The binder, a nanobody, covered a patch of a Tir chaperone (CesT) family protein from Comamonadaceae, where an exposed loop and the edge of a sheet lay beside nonpolar side chains from helices and strands.

Target sequence: MRQLEQVLAEFGRDIGLQGLEPGASGDVQLRLASGALLGASMQGEEVVLHYAEPVQFDTARLVFKGMQRVAQSETAADPVQIGWRQTAQGEWLVAGTRLPLERLNAREVHRLGGHLQTWLAQLR

Starting nanobody, numbered sequentially rather than by an antibody scheme: QVQLVESGGGLVQAGGSLRLSCAASGFTVSSNSMHWYRQAPGKEREWVAAIKAGGGSTHYADSVKGRFTISRDNAKNTVYLQMNSLKPEDTAVYYCNVDVGRGGSFPTDYWGQGTQVTVSA

The binder's CDR1 lay along the target loop around Leu17 and Gln18, while CDR3 reached the strand bearing Leu30 and Arg31 and the neighbouring helices. All structures and binding changes were computed by prediction, and none was measured. Each design was built on the best so far, called the reference.

The first design was G26N/T108F. Binder Gly26 had shared a backbone hydrogen bond with target Glu21, and binder Thr108 had only grazed target Ile15, Arg31, Leu32 and Ala33. Put simply, the pair was predicted to make the binder stick more tightly, and it became the reference. Asn26 added hydrogen bonds to the target backbone at Glu21 and Pro22, and Phe108 packed against Leu17 and Leu32, although a few contacts elsewhere lapsed. Either replacement could have supplied the gain.

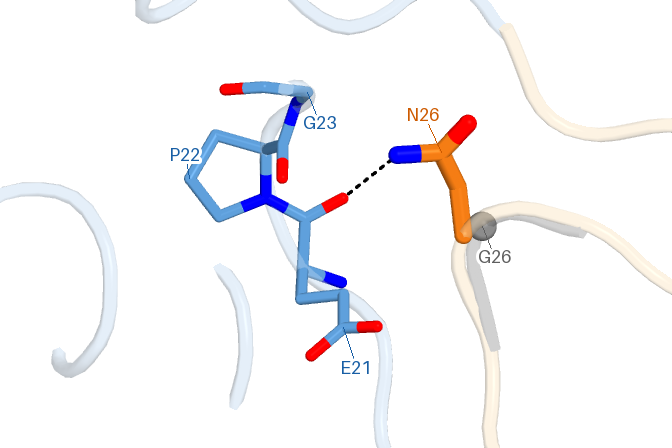
G26N beside Glu21, Pro22 and Gly23, with the old side chain gray, the new one orange and target residues blue. Only one of the repeated predictions is pictured each time, with dashes for its possible hydrogen bonds; the text goes by what most predictions agree on, which may be fewer bonds.

F27L altered a binder ring that rested on target Leu17. With it, the modelled binder held the target far less firmly. No reliable pose emerged, suggesting that nonpolar character alone could not substitute for the ring's size and shape.

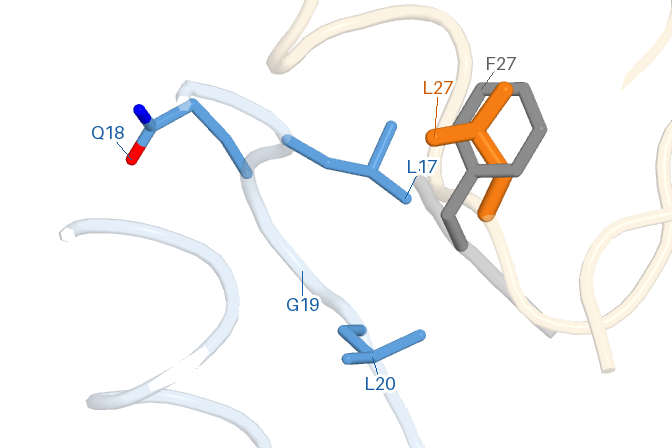
F27L, overlaid on the earlier pose, near target residues Leu17 to Leu20.

N32I replaced binder Asn32, which lay against target Gln18 and hydrogen-bonded to its backbone. Carrying it, the design was predicted to be a much weaker binder than the reference, and could not be placed with confidence. Isoleucine had no polar group to sustain that bond.

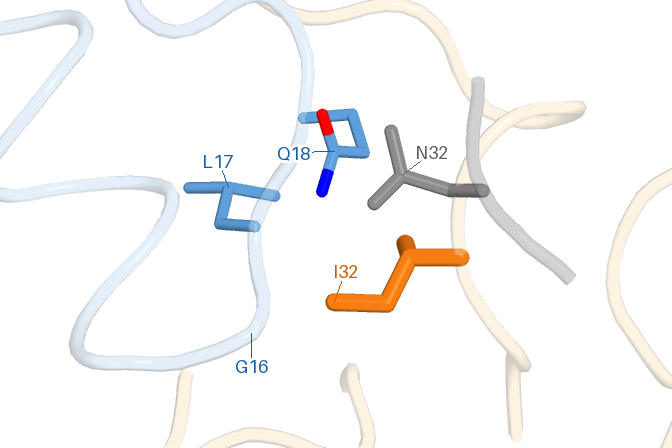
N32I near target Gly16, Leu17 and Gln18.

N32T put a hydroxyl at the same contact with Gln18. It greatly weakened predicted binding, and the pose was again uncertain. The shorter, branched threonine perhaps could not reach where the amide had.

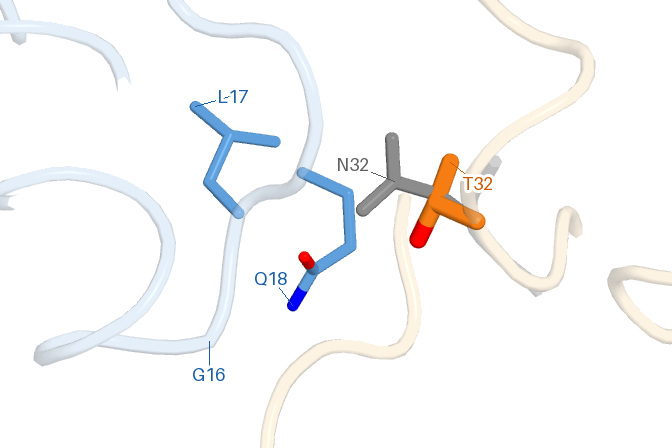
N32T, overlaid on the earlier pose, near target Gly16, Leu17 and Gln18.

F108L exchanged the binder ring lying on target Leu17 and Leu32 for an aliphatic side chain. The variant was predicted to be far better able to bind, and became the reference. Leu108 settled against target Ile15, while binder Ser105 gained a hydrogen bond to Gln117 and binder Asp109 regained contact with Ala33. The smaller side chain probably let CDR3 seat more comfortably.

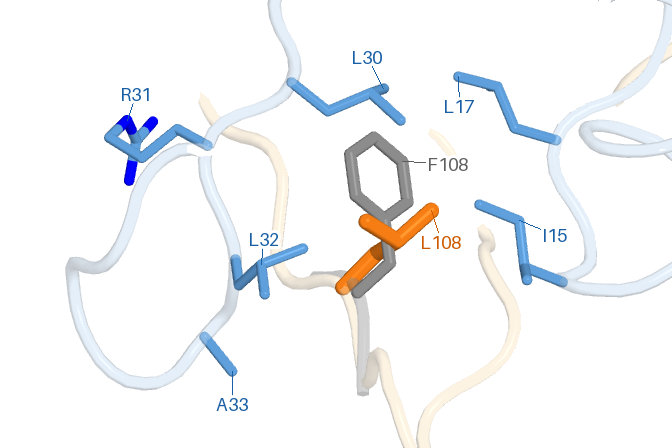
F108L among target Ile15, Leu17 and Leu30 to Ala33.

V100Q made a polar residue of binder Val100, which touched target Leu17. Once it was engineered in, the target was expected to find the binder a looser partner. Gln100 hydrogen-bonded to the backbone of Ile15 and lay on Gly16, and binder Asp109 formed a salt bridge with target Arg31. These gains apparently did not repay the loss of packing on Leu17 and of contacts elsewhere.

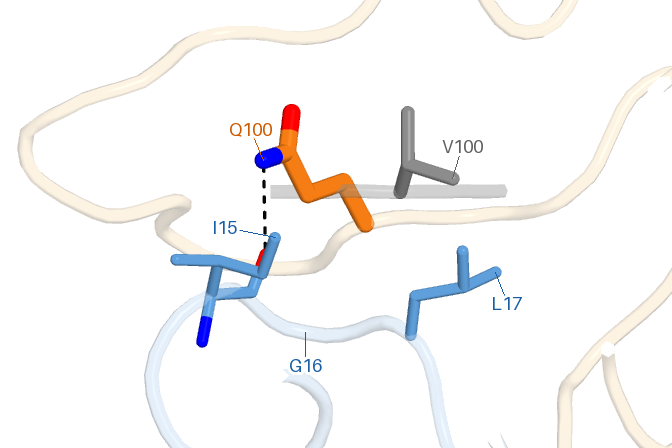
V100Q beside target Ile15, Gly16 and Leu17.

F106H changed the binder ring nestled among target Phe11, Ile15, Leu32, Leu38 and Gly113. In short, the modelled binder stuck far less tightly. His106 retained only the contact with Phe11, so a smaller, polar ring seemed poorly suited to this hydrophobic pocket.

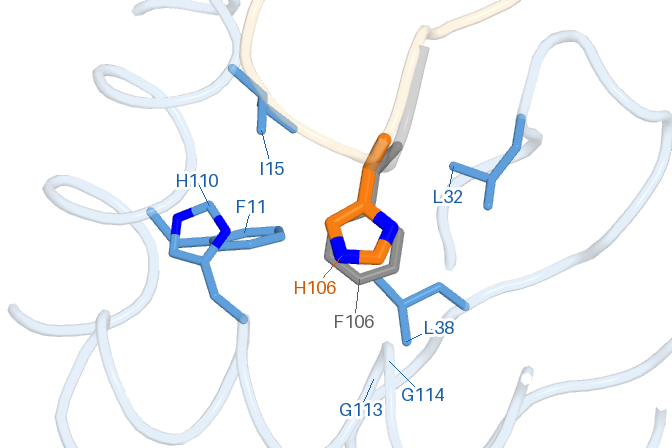
F106H amid target Phe11, Ile15, Leu32, Leu38, His110, Gly113 and Gly114.

G101F added bulk at binder Gly101, whose backbone hydrogen-bonded to that of target Ile15 and Gly16. With this replacement, the predicted hold was much less firm. Phe101 merely brushed Asp14, Ile15 and Gly16, and the backbone bonds disappeared. Glycine had probably allowed a close approach or a conformation that phenylalanine could not adopt.

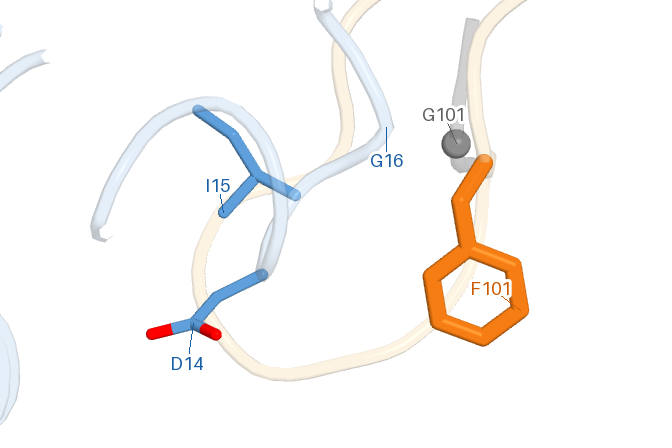
G101F next to target Asp14, Ile15 and Gly16.

V100K/G101K placed lysines at both the binder's Leu17 contact and its backbone link to Ile15 and Gly16. Carrying them, the design was a weaker predicted binder than the reference. Lys100 found no lasting partner, Lys101 lay on Gly16 without the backbone bonds, and binder Tyr110 lost its grip on target Arg31. The cost could not be assigned to either lysine alone.

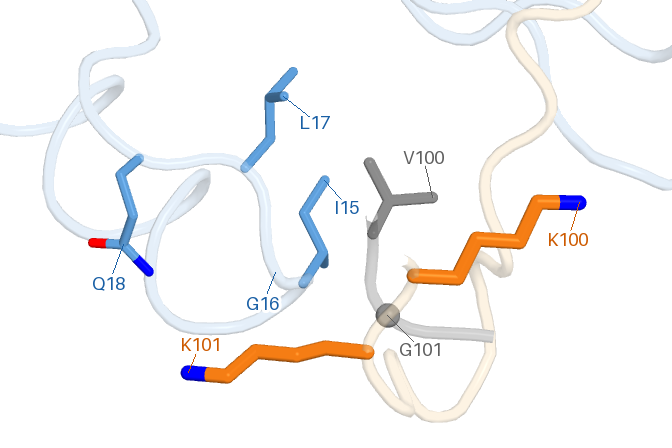
V100K/G101K along target residues Ile15 to Gln18.

F27D put a carboxylate in place of the binder ring on target Leu17. It sharply weakened computed binding and left no dependable pose. A short, charged side chain was presumably a poor cover for leucine.

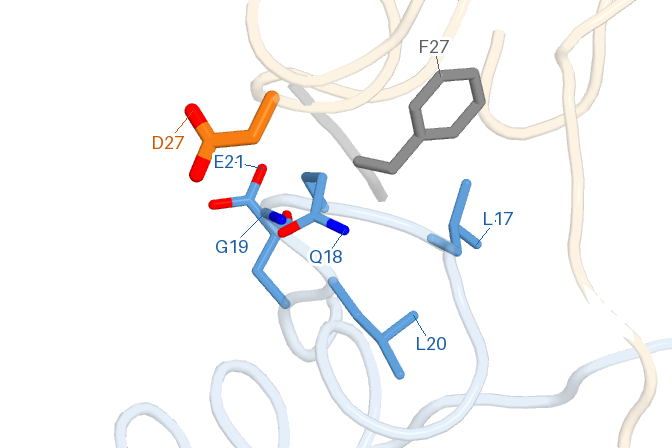
F27D, overlaid on the earlier pose, near target residues Leu17 to Glu21.

N26Q lengthened the binder amide that bonded to the target backbone at Glu21 and Pro22. The model left this variant better able to bind, and it became the reference. Gln26 kept the bonds to Glu21, reached the backbone of target Asp27, and packed against Pro22 and Gly23. The extra methylene evidently let it lie along the loop while bonding farther away.

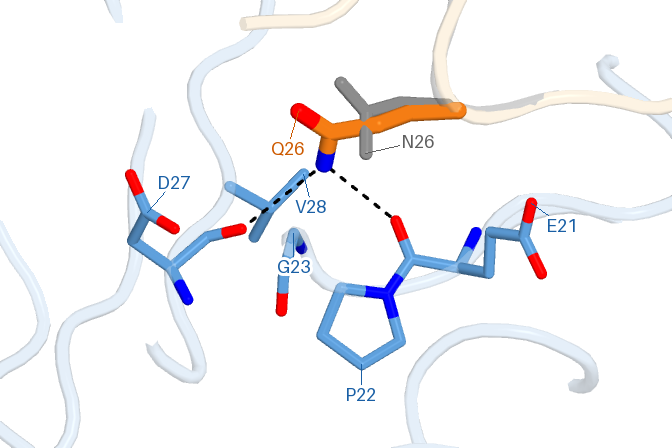
N26Q near target Glu21, Pro22, Gly23, Asp27 and Val28.

V100I slightly enlarged the binder side chain on target Leu17. The target was predicted to find this an essentially unchanged partner, and the reference stood. Ile100 preserved the Leu17 contact, which seemed to be what mattered, and also touched Gly16 without evident benefit.

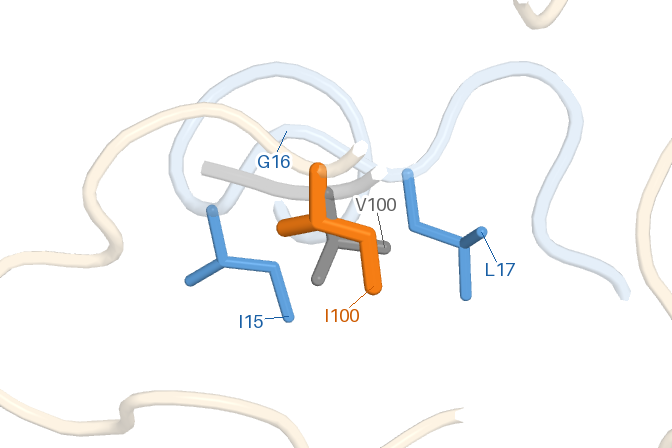
V100I beside target Ile15, Gly16 and Leu17.

L108Y returned a ring to binder position 108, where leucine by then touched target Ile15 and Leu17. Put simply, it made the binder stick less tightly in the prediction. Tyr108 met the same residues, so the contacts did not explain the loss, although phenylalanine had also fared worse than leucine.

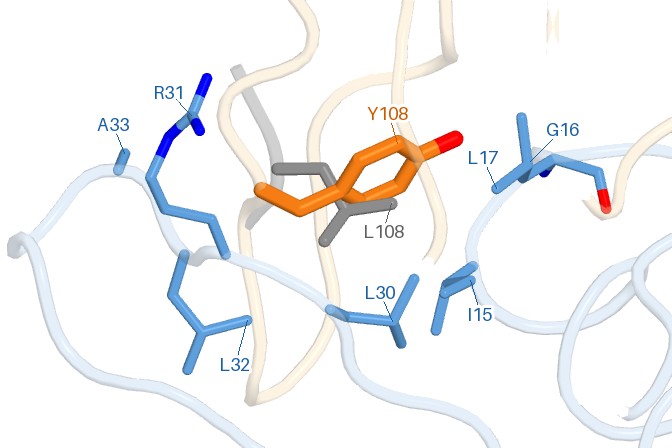
L108Y among target Ile15 to Leu17 and Leu30 to Ala33.

N32L swapped the binder amide bonded to target Gln18 for a nonpolar group of similar shape. With it, the binder was computed to hold the target far less firmly. Leu32 of the binder only skimmed Gly16 and Gln18, while binder Ser31 and Val98 lost their packing on the target loop. As with isoleucine and threonine, the missing amide was the likely cause.

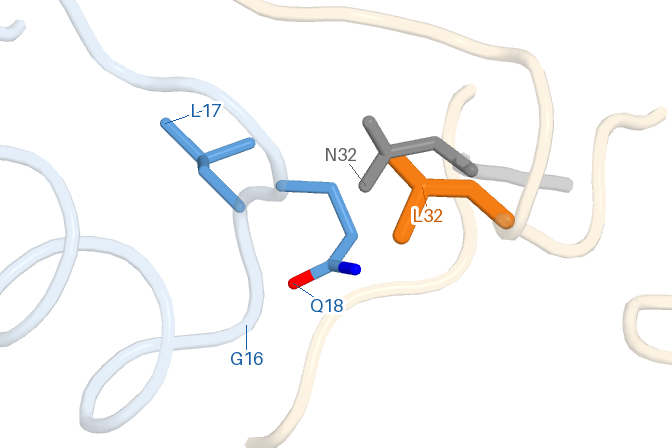
N32L near target Gly16, Leu17 and Gln18.

S105R/P107Y changed binder Ser105, by then scarcely touching target Gln117, and binder Pro107, which shared a backbone hydrogen bond with Ala33. Carrying both, the design was predicted to bind much like the reference, and was not kept. Arg105 packed on Gly114 and Gln117 and hydrogen-bonded to the latter, while Tyr107 kept the backbone bond and leaned on Ala33. These additions may have only repaid their costs in desolvation and flexibility.

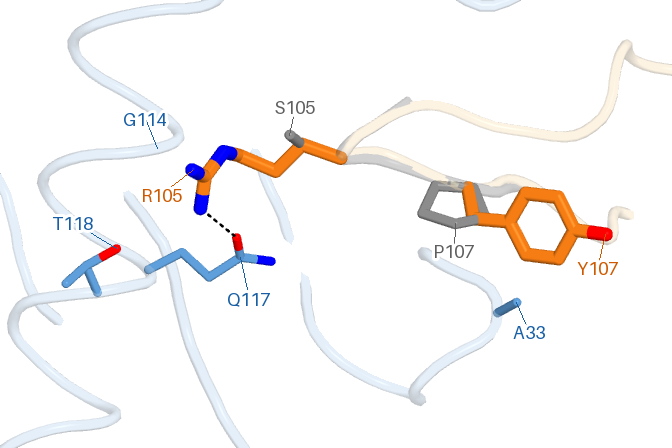
S105R/P107Y near target Ala33, Gly114, Gln117 and Thr118.

Q26G removed the binder side chain that spanned target Glu21, Pro22, Gly23 and Asp27. It weakened predicted binding, and the reference stood. Gly26 kept only the backbone bond to Glu21, supporting the inference that the glutamine side chain itself contributed.

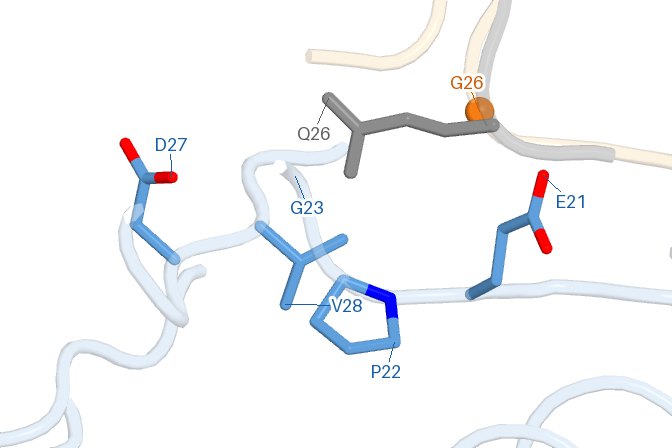
Q26G near target Glu21, Pro22, Gly23, Asp27 and Val28.

The best design overall differed from the start by G26Q/T108L. It had a confidently modelled interface and was predicted to bind far better.

Its sequence: QVQLVESGGGLVQAGGSLRLSCAASQFTVSSNSMHWYRQAPGKEREWVAAIKAGGGSTHYADSVKGRFTISRDNAKNTVYLQMNSLKPEDTAVYYCNVDVGRGGSFPLDYWGQGTQVTVSA

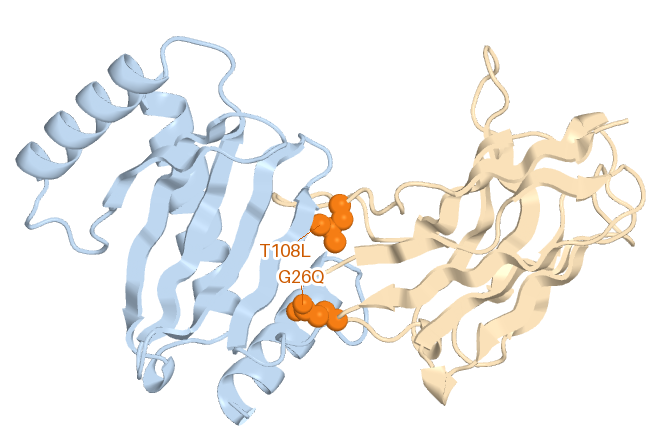
The final complex, with the target pale blue, the binder pale orange and the side chains that differed from the start as orange spheres.

The predictions favored a binder that covered the target's nonpolar side chains and hydrogen-bonded to its exposed backbone. Phenylalanine suited binder position 27, over target Leu17, and position 106, in the pocket lined by Phe11, Leu32 and Leu38. Leucine was preferred to a ring at 108, and valine or isoleucine served at 100. Polar recognition called for asparagine at 32, against Gln18, and glutamine at 26, along the loop from Glu21, while binder Val2, Pro107 and Tyr110 bonded to the target backbone at Gln29, Ala33 and Arg31. The changes to avoid were polar groups at the hydrophobic contacts, a smaller residue at 27, loss of the amide at 32 and bulk in place of Gly101. Larger side chains at 105 and 107, tried together, added contacts but no predicted affinity.